User: How does a small protein cover a patch of greasy side chains without stranding the polar groups among them? That is the problem at this site on DinB, a putative damage-inducible protein from Bacillales.

Target: MFQTLDDFFKLWEFEADATQKILNQLTDESLSQEVTPQNWTLGRIAWHTVTAINIIASRTGLSFNAPAEDYPVPSSSKFISDSYQQASNAFVEAVKTQWTDDSLKEEQDFFGRKCQMVLFFYS

Starting binder: MNLLLALLFISADLGTVAYYVNKDKGDKELAKEAEEVLKEFEENVDIDDDEEVEEIYKKMLKVMQKVQ

Structure prediction before any mutation:
């Protein structure tokens, strides 16, 4: 539970560091691997970590530049990992300038249905 | 749904990627750790309970940080 922006930034930085390290290990060849019954590829799941940042922005009213949910899944692993870094940095800067501790306590709406679909895919 | 839950769902995507990356590299122990945390989230976590969400999220991050 986040009570302050500092608490949020600590967890986000922790998650973003882990995400970046994992995305940096993707190869172009690994992206086409099918990992779900509904033909989500590894590349598509990895790209979703990037576009999820934009989904958060749309639900919370933040303005910043990040790839939209409907952007095609890239064929370049480096493009995916670079895009995550850029989107994460832009998101943090937007939160710093556009949110307060009170804003954090009032945010309730976001992409829960889409996340539930992903969870079903790997079981 | 709150921001902590959103972070948890993103970390589940991350856990899936970590599983396959480490499996491809032959790190069977880390791949198994990622799979186990993802299954715990899927089977056991009450997503309406913020404390359970926070607990599983921290477990997820701990496994993800072991990826080199």
């Amino acid at each position: 539970m986040f009570q302050t922006l500092d608490d949020f930034f600590k967890l986000w930085e922790f998650e973003a560091d882990a995400t970046q390290k994992i995305l940096n290990q993707l190869t172009d060849e690994s992206l086409s691997q099918e990992v779900t019954p509904q033909n989500w590829t590894l590349g598509r799941i990895a790209w979703h970590t990037v576009t999820a940042i934009n989904i958060i922005a749309s639900r919370t009213g933040l303005s910043f530049n990040a790839p939209a949910e409907d952007y095609p899944v890239p064929s370049s692993s480096k493009f995916i990992s670079d895009s995550y870094q850029q989107a994460s940095n832009a998101f943090v800067e937007a939160v710093k300038t556009q949110w307060t501790d009170d804003s954090l306590k009032e945010e309730q709406d976001f992409f829960g249905r889409k996340c539930q679909m992903v969870l079903f895919f790997y079981s | 749904m709150n921001l902590l839950l959103a972070l948890l769902f993103i970390s589940a995507d991350l856990g899936t990627v970590a599983y396959y990356v480490n499996k491809d590299k032959g790190d069977k122990e880390l791949a198994k750790e990622a799979e186990e945390v993802l299954k715990e989230f899927e089977e056991n976590v009450d997503i309406d309970d913020d404390e359970e969400v926070e607990e599983i999220y921290k477990k997820m991050l701990k496994v993800m940080q072991k990826v080199q």

Model: It has to fit the nonpolar surface closely and offer partners to polar groups that lose their water. This binder has three helices, with the first making most of the contacts. All structures and binding outcomes here come from computation, not measurement. Each variant makes one change to the reference, the best binder so far.

User: Does V17W gain or lose affinity compared with the starting binder?

Model: It is predicted to lose a great deal. Val17, in the first helix, sits against the target's Ile22, Leu26, Leu42, Ile45 and Ala46. With tryptophan, no reliable binding arrangement emerges, probably because the large ring cannot fit this nonpolar pocket.

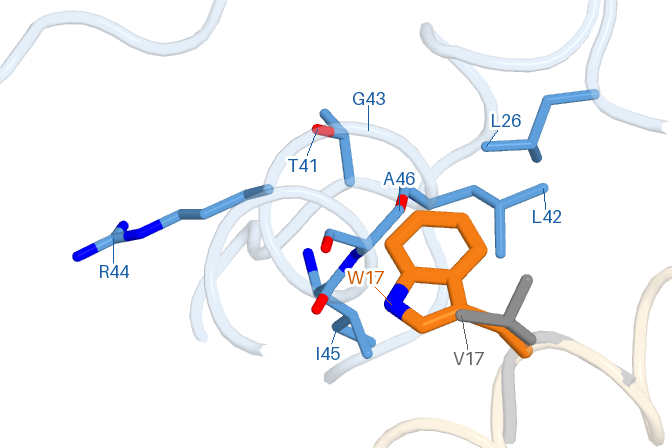
V17W overlaid on the reference pose near target Leu26, Leu42, Ile45 and Ala46, with the old side chain gray, the new orange and target residues blue. These views use one predicted model apiece and draw its polar contacts as dashes; some don't hold up in repeat predictions, and the text doesn't count them.

User: Suppose I say D50E impairs recognition of the target. True?

Model: Not true; predicted recognition improves, and this becomes the reference. Asp50, in the third helix, only grazes the target's Met1, and the longer glutamate keeps no lasting contact. Binder Ile10 adds target Ile56 and binder Asp13 adds target Thr49, while Val17 loses Ile45. Any benefit seems indirect.

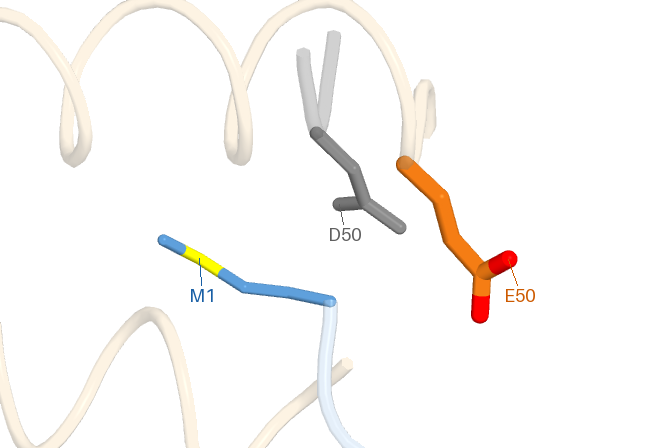
D50E beside the target's Met1.

User: Is Q68N harmful or helpful?

Model: Helpful, by prediction, so the reference now carries D50E and Q68N. The binder's last residue merely brushes the target's Lys21 with either amide side chain, so the contacts do not explain the gain.

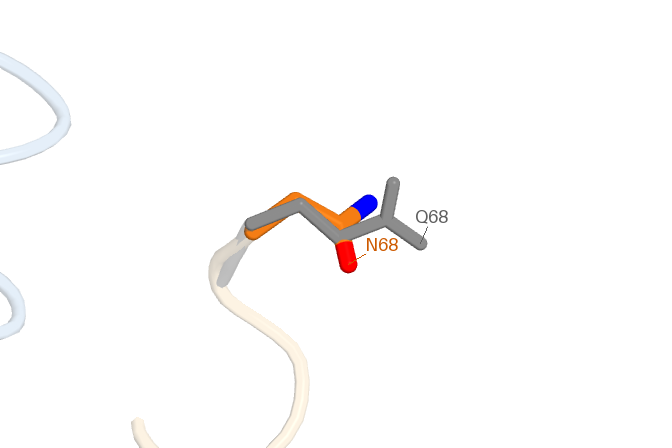
Q68N, with no target residue near enough to draw.

User: What happens to affinity with L7N?

Model: Predicted affinity falls sharply. Leu7, in the first helix, nestles against the target's Phe8, Leu11 and Trp12, whereas the asparagine variant finds no convincing pose. An amide is probably costly to bury among these hydrophobic groups.

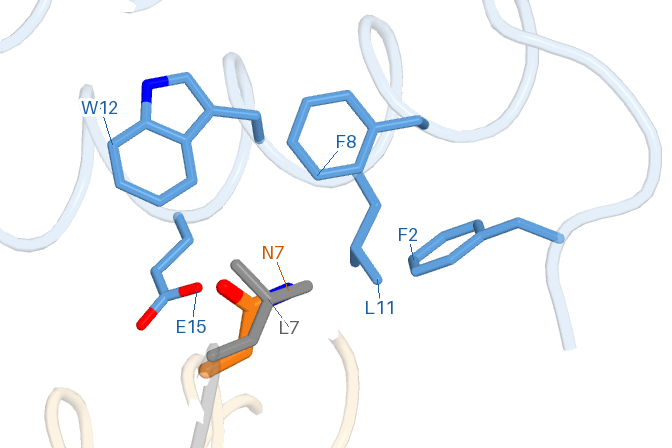
L7N among target Phe2, Phe8, Leu11 and Trp12.

User: Would V21Q impair recognition?

Model: Yes, severely, in the prediction. Val21, late in the first helix, rests on the target's Gln25 and Leu26. Glutamine trades this for a hydrogen bond to the target's Ile22 backbone, and neighboring binder residues Ala18 and Tyr20 each lose an interaction. The new bond apparently cannot replace a compact nonpolar fit.

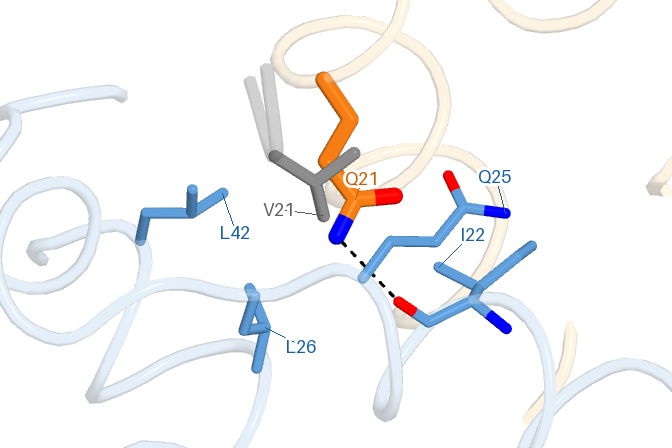
V21Q near target Ile22, Gln25 and Leu26.

User: Does I10P help or harm?

Model: It is predicted to do great harm. Ile10 lies against the target's Trp12, Ala52 and Ile56, and with proline no dependable pose remains. Proline lacks a backbone hydrogen-bond donor, so it may distort the first helix as well as shrink the packing surface.

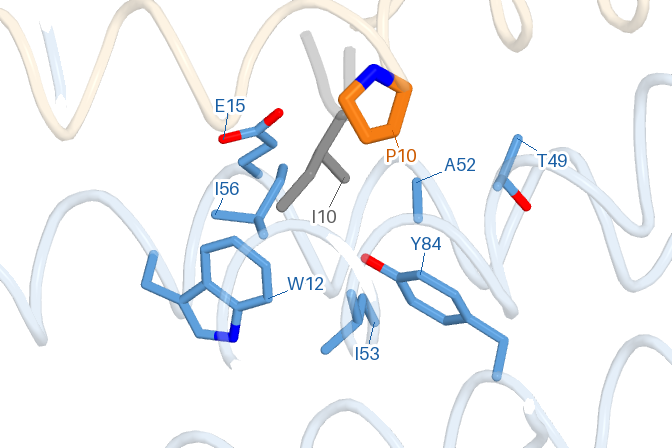
I10P near target Trp12, Ala52 and Ile56.

User: Does V21K gain or lose affinity?

Model: It loses heavily, as modelled. Valine's fit against the target's Gln25 and Leu26 gives way to no trustworthy pose at all. Taken with glutamine, lysine suggests that long, polar side chains suit this spot poorly.

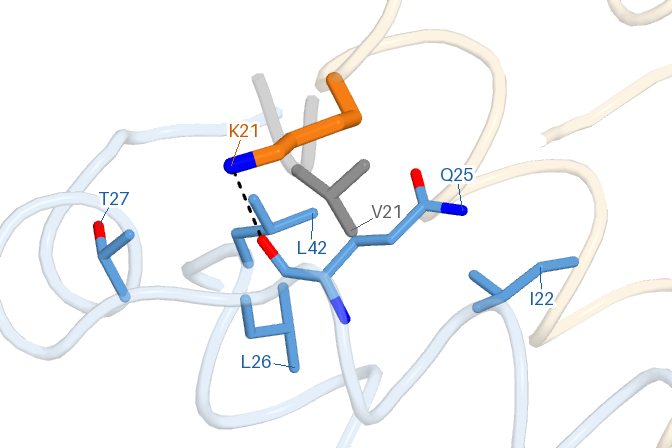
V21K near target Ile22, Gln25 and Leu26.

User: True or false: Y20L impairs recognition.

Model: True; predicted recognition is far poorer. Tyr20, in the first helix, covers the target's Gln33, Val35 and Leu42 and makes a backbone-mediated hydrogen bond with Gln33. The leucine variant has no credible placement. Greasiness alone seems insufficient without tyrosine's reach, flat ring or hydroxyl.

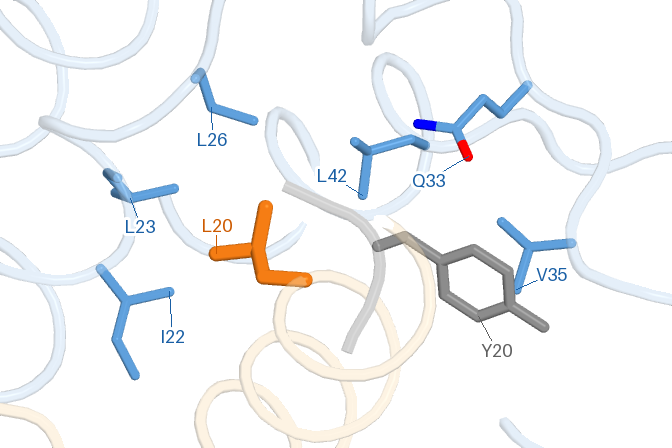
Y20L overlaid on the reference pose near target Gln33, Val35 and Leu42.

User: Is D13E helpful or harmful?

Model: Very harmful, the prediction says. Asp13, midway along the first helix, touches the target's Ile45 and hydrogen-bonds to its His48. Glutamate keeps the charge but yields no reliable pose. Its extra methylene probably pushes the carboxylate out of position.

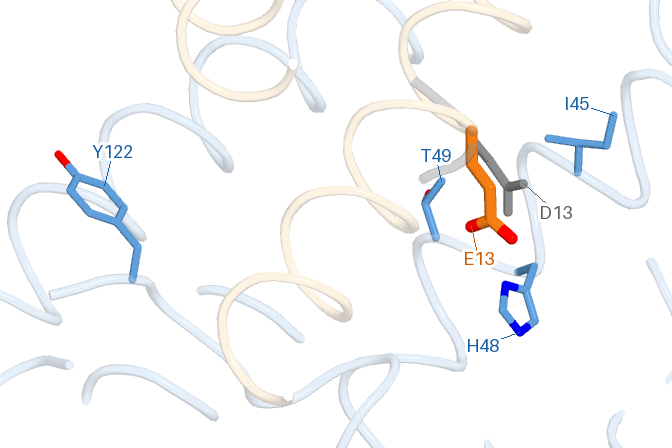
D13E near target Ile45, His48 and Thr49.

User: How does F9Y compare with the reference in affinity?

Model: It is predicted to lose affinity. Phe9, in the first helix, has no persistent contact in this reference, while tyrosine reaches the target's Cys115 and Met117. Binder Asp24 and Lys25 gain hydrogen bonds, but Tyr20 loses its bond and Val21 slips off target Leu26. The added hydroxyl may shift the helix unfavorably.

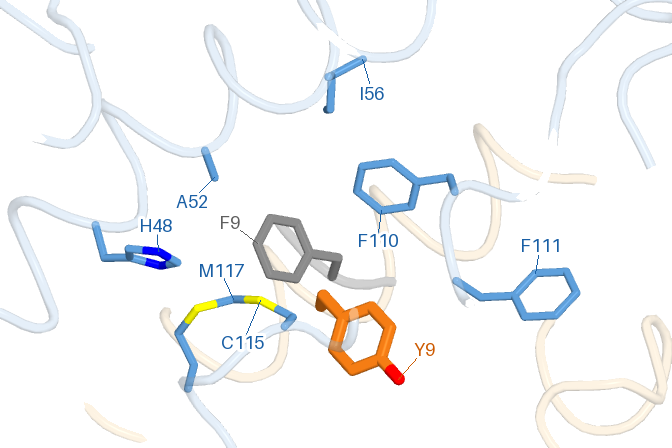
F9Y near target Phe110, Phe111, Cys115 and Met117.

User: L3M would impair recognition. Is that so?

Model: It is, and the predicted loss is large. At the start of the first helix, leucine and methionine both meet the target's Phe2, Phe8 and Trp99. Farther along, binder Tyr20 loses its hydrogen bond and Val21 loses target Leu26, though other contacts form. Branched leucine may seat the helix better, but the contacts leave the size of the drop unexplained.

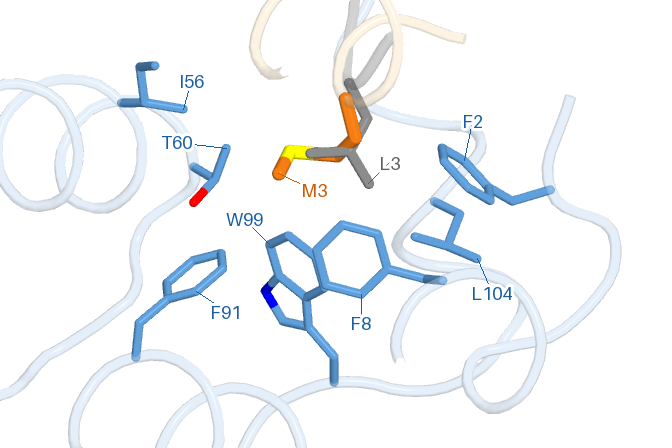
L3M among target Phe2, Phe8 and Trp99.

User: Is N2V harmful or helpful?

Model: Strongly harmful, by prediction. Asn2, just before the first helix, hydrogen-bonds to the target's Gln108 backbone and touches Gln108 and Phe110. Valine moves to target Glu107, bonding through the backbone, and binder Ile10 exchanges target Ile56 for Glu15. Losing the amide may unsettle this end of the helix.

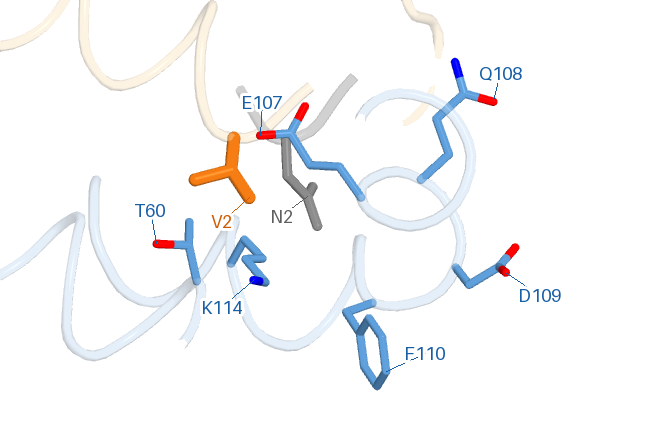
N2V beside target Glu107, Gln108 and Phe110.

User: Does Q65K gain or lose affinity?

Model: Neither; predicted affinity is about the same, and the reference stands. In the third helix, both side chains lean on the target's Phe14, presumably through the methylene stretch they share.

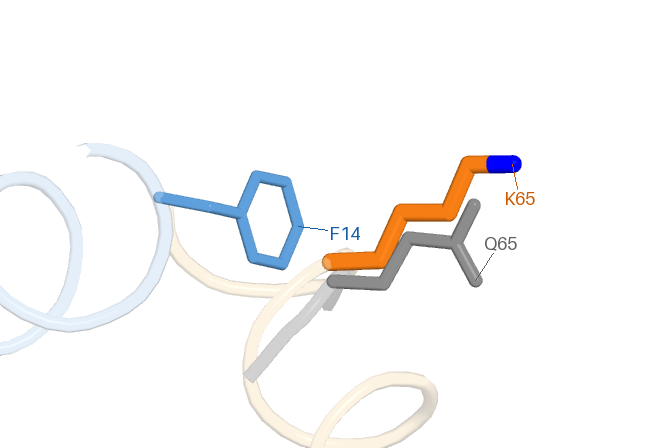
Q65K beside the target's Phe14.

User: Would L5T impair recognition?

Model: No, recognition is expected to improve, and L5T joins D50E and Q68N in the reference. Neither side chain at this first-helix position holds a lasting target contact. Nearby, the binder's Met1 gains a backbone-to-backbone hydrogen bond with target Gln108 and settles on Phe110, while Asn2 releases Gln108. The smaller threonine may let the binder's tip rearrange.

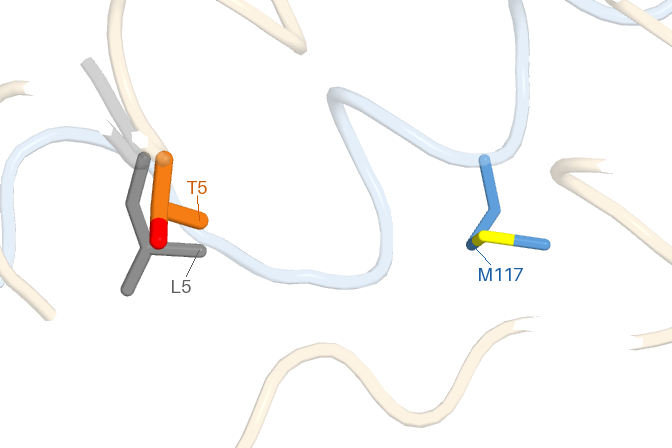
L5T near the target's Met117.

User: On this new reference, does L7N help or harm?

Model: It again does great harm in the prediction. Leu7 now contacts the target's Phe2, Phe8 and Trp12, and asparagine again leaves no convincing pose. This aromatic cluster seems to need a hydrophobic partner in both settings.

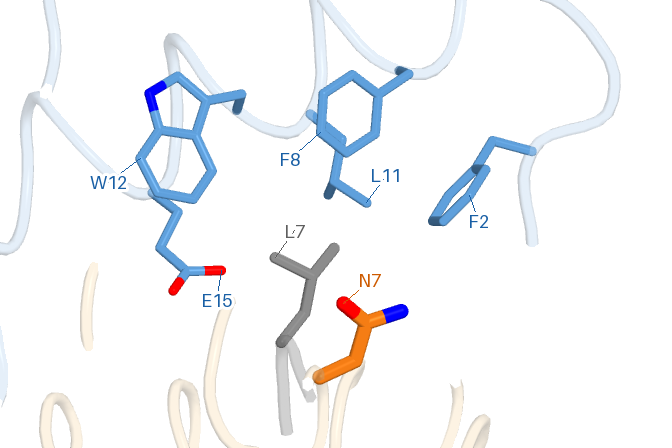
L7N overlaid on the reference pose among target Phe2, Phe8 and Trp12.

User: Does L14A gain or lose affinity?

Model: Neither; predicted affinity is roughly conserved, and the change is not kept. Leu14, in the first helix, touches the target's Ala18, Thr19 and Ile22, while alanine retains only Thr19. New hydrogen bonds, from binder Ser11 to target Glu15 and binder Asp24 to target Gln33, may offset the lost packing.

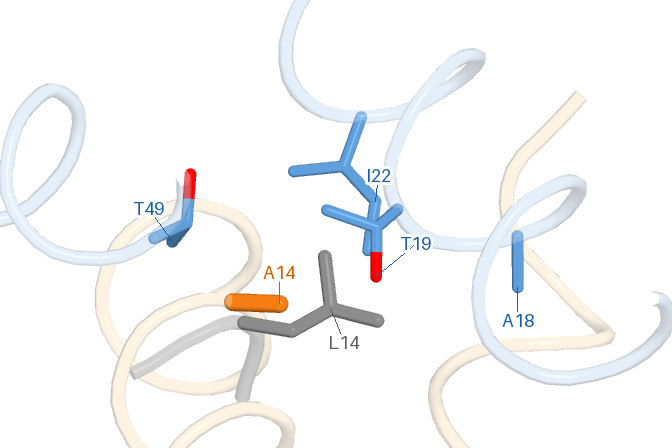
L14A near target Ala18, Thr19 and Ile22.

User: K58Y would impair recognition. True?

Model: True; predicted recognition worsens. Lys58, in the third helix, lies on the target's Met1, whereas tyrosine turns to its Leu11. The binder's own Met1 loses target Gln108 and Phe110, and Leu3 loses target Trp99. These losses may outweigh what the ring adds.

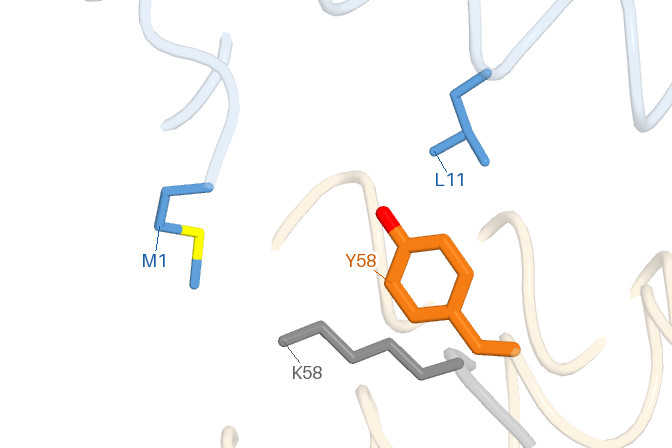
K58Y near target Met1 and Leu11.

User: Is S11I harmful or helpful?

Model: Very harmful, as computed. Both serine and isoleucine only skim the target's Glu15, but binder Ala6 loses target Ile56 and Leu7 loses target Phe8. A bulky, branched group beside that carboxylate may nudge the first helix out of place.

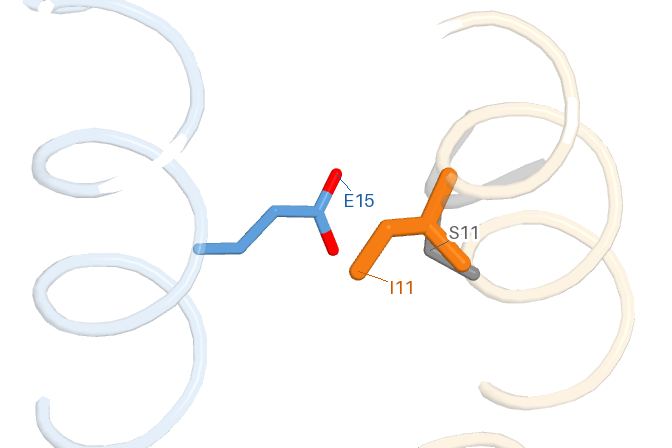
S11I beside the target's Glu15.

User: Which design comes out best overall?

Model: The one carrying L5T, D50E and Q68N: MNLLTALLFISADLGTVAYYVNKDKGDKELAKEAEEVLKEFEENVDIDDEEEVEEIYKKMLKVMQKVN

It is predicted to bind far better than the starting binder, with a confidently modelled interface, although none of the three new side chains makes a firm target contact.

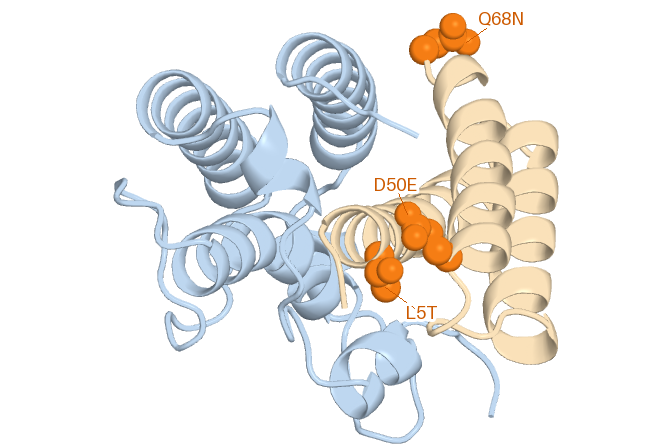
The final complex, with the target pale blue, the binder pale orange and the changed side chains as orange spheres.

User: What does this target want from a binder?

Model: The predictions favor an unbroken first helix with closely fitted nonpolar side chains. That means Leu3 and Leu7 against the target's aromatic cluster around Phe2 and Phe8, Ile10 on its Ala52 and Ile56, compact Val17 and Val21 near its Ile22 and Gln25, and Tyr20 across its Val35 and Leu42. Short polar side chains are favored too: Asp13 bonding to target His48, Ser11 beside target Glu15, and Asn2 at the binder's tip.

They disfavor proline at binder position 10, extra bulk at 11 or 17, a longer acid at 13, polar replacements at 7 or 21, and tyrosine at 9 or 58. Positions 14 and 65 tolerate the changes tried, and the predicted gains come from modest changes outside the core contacts.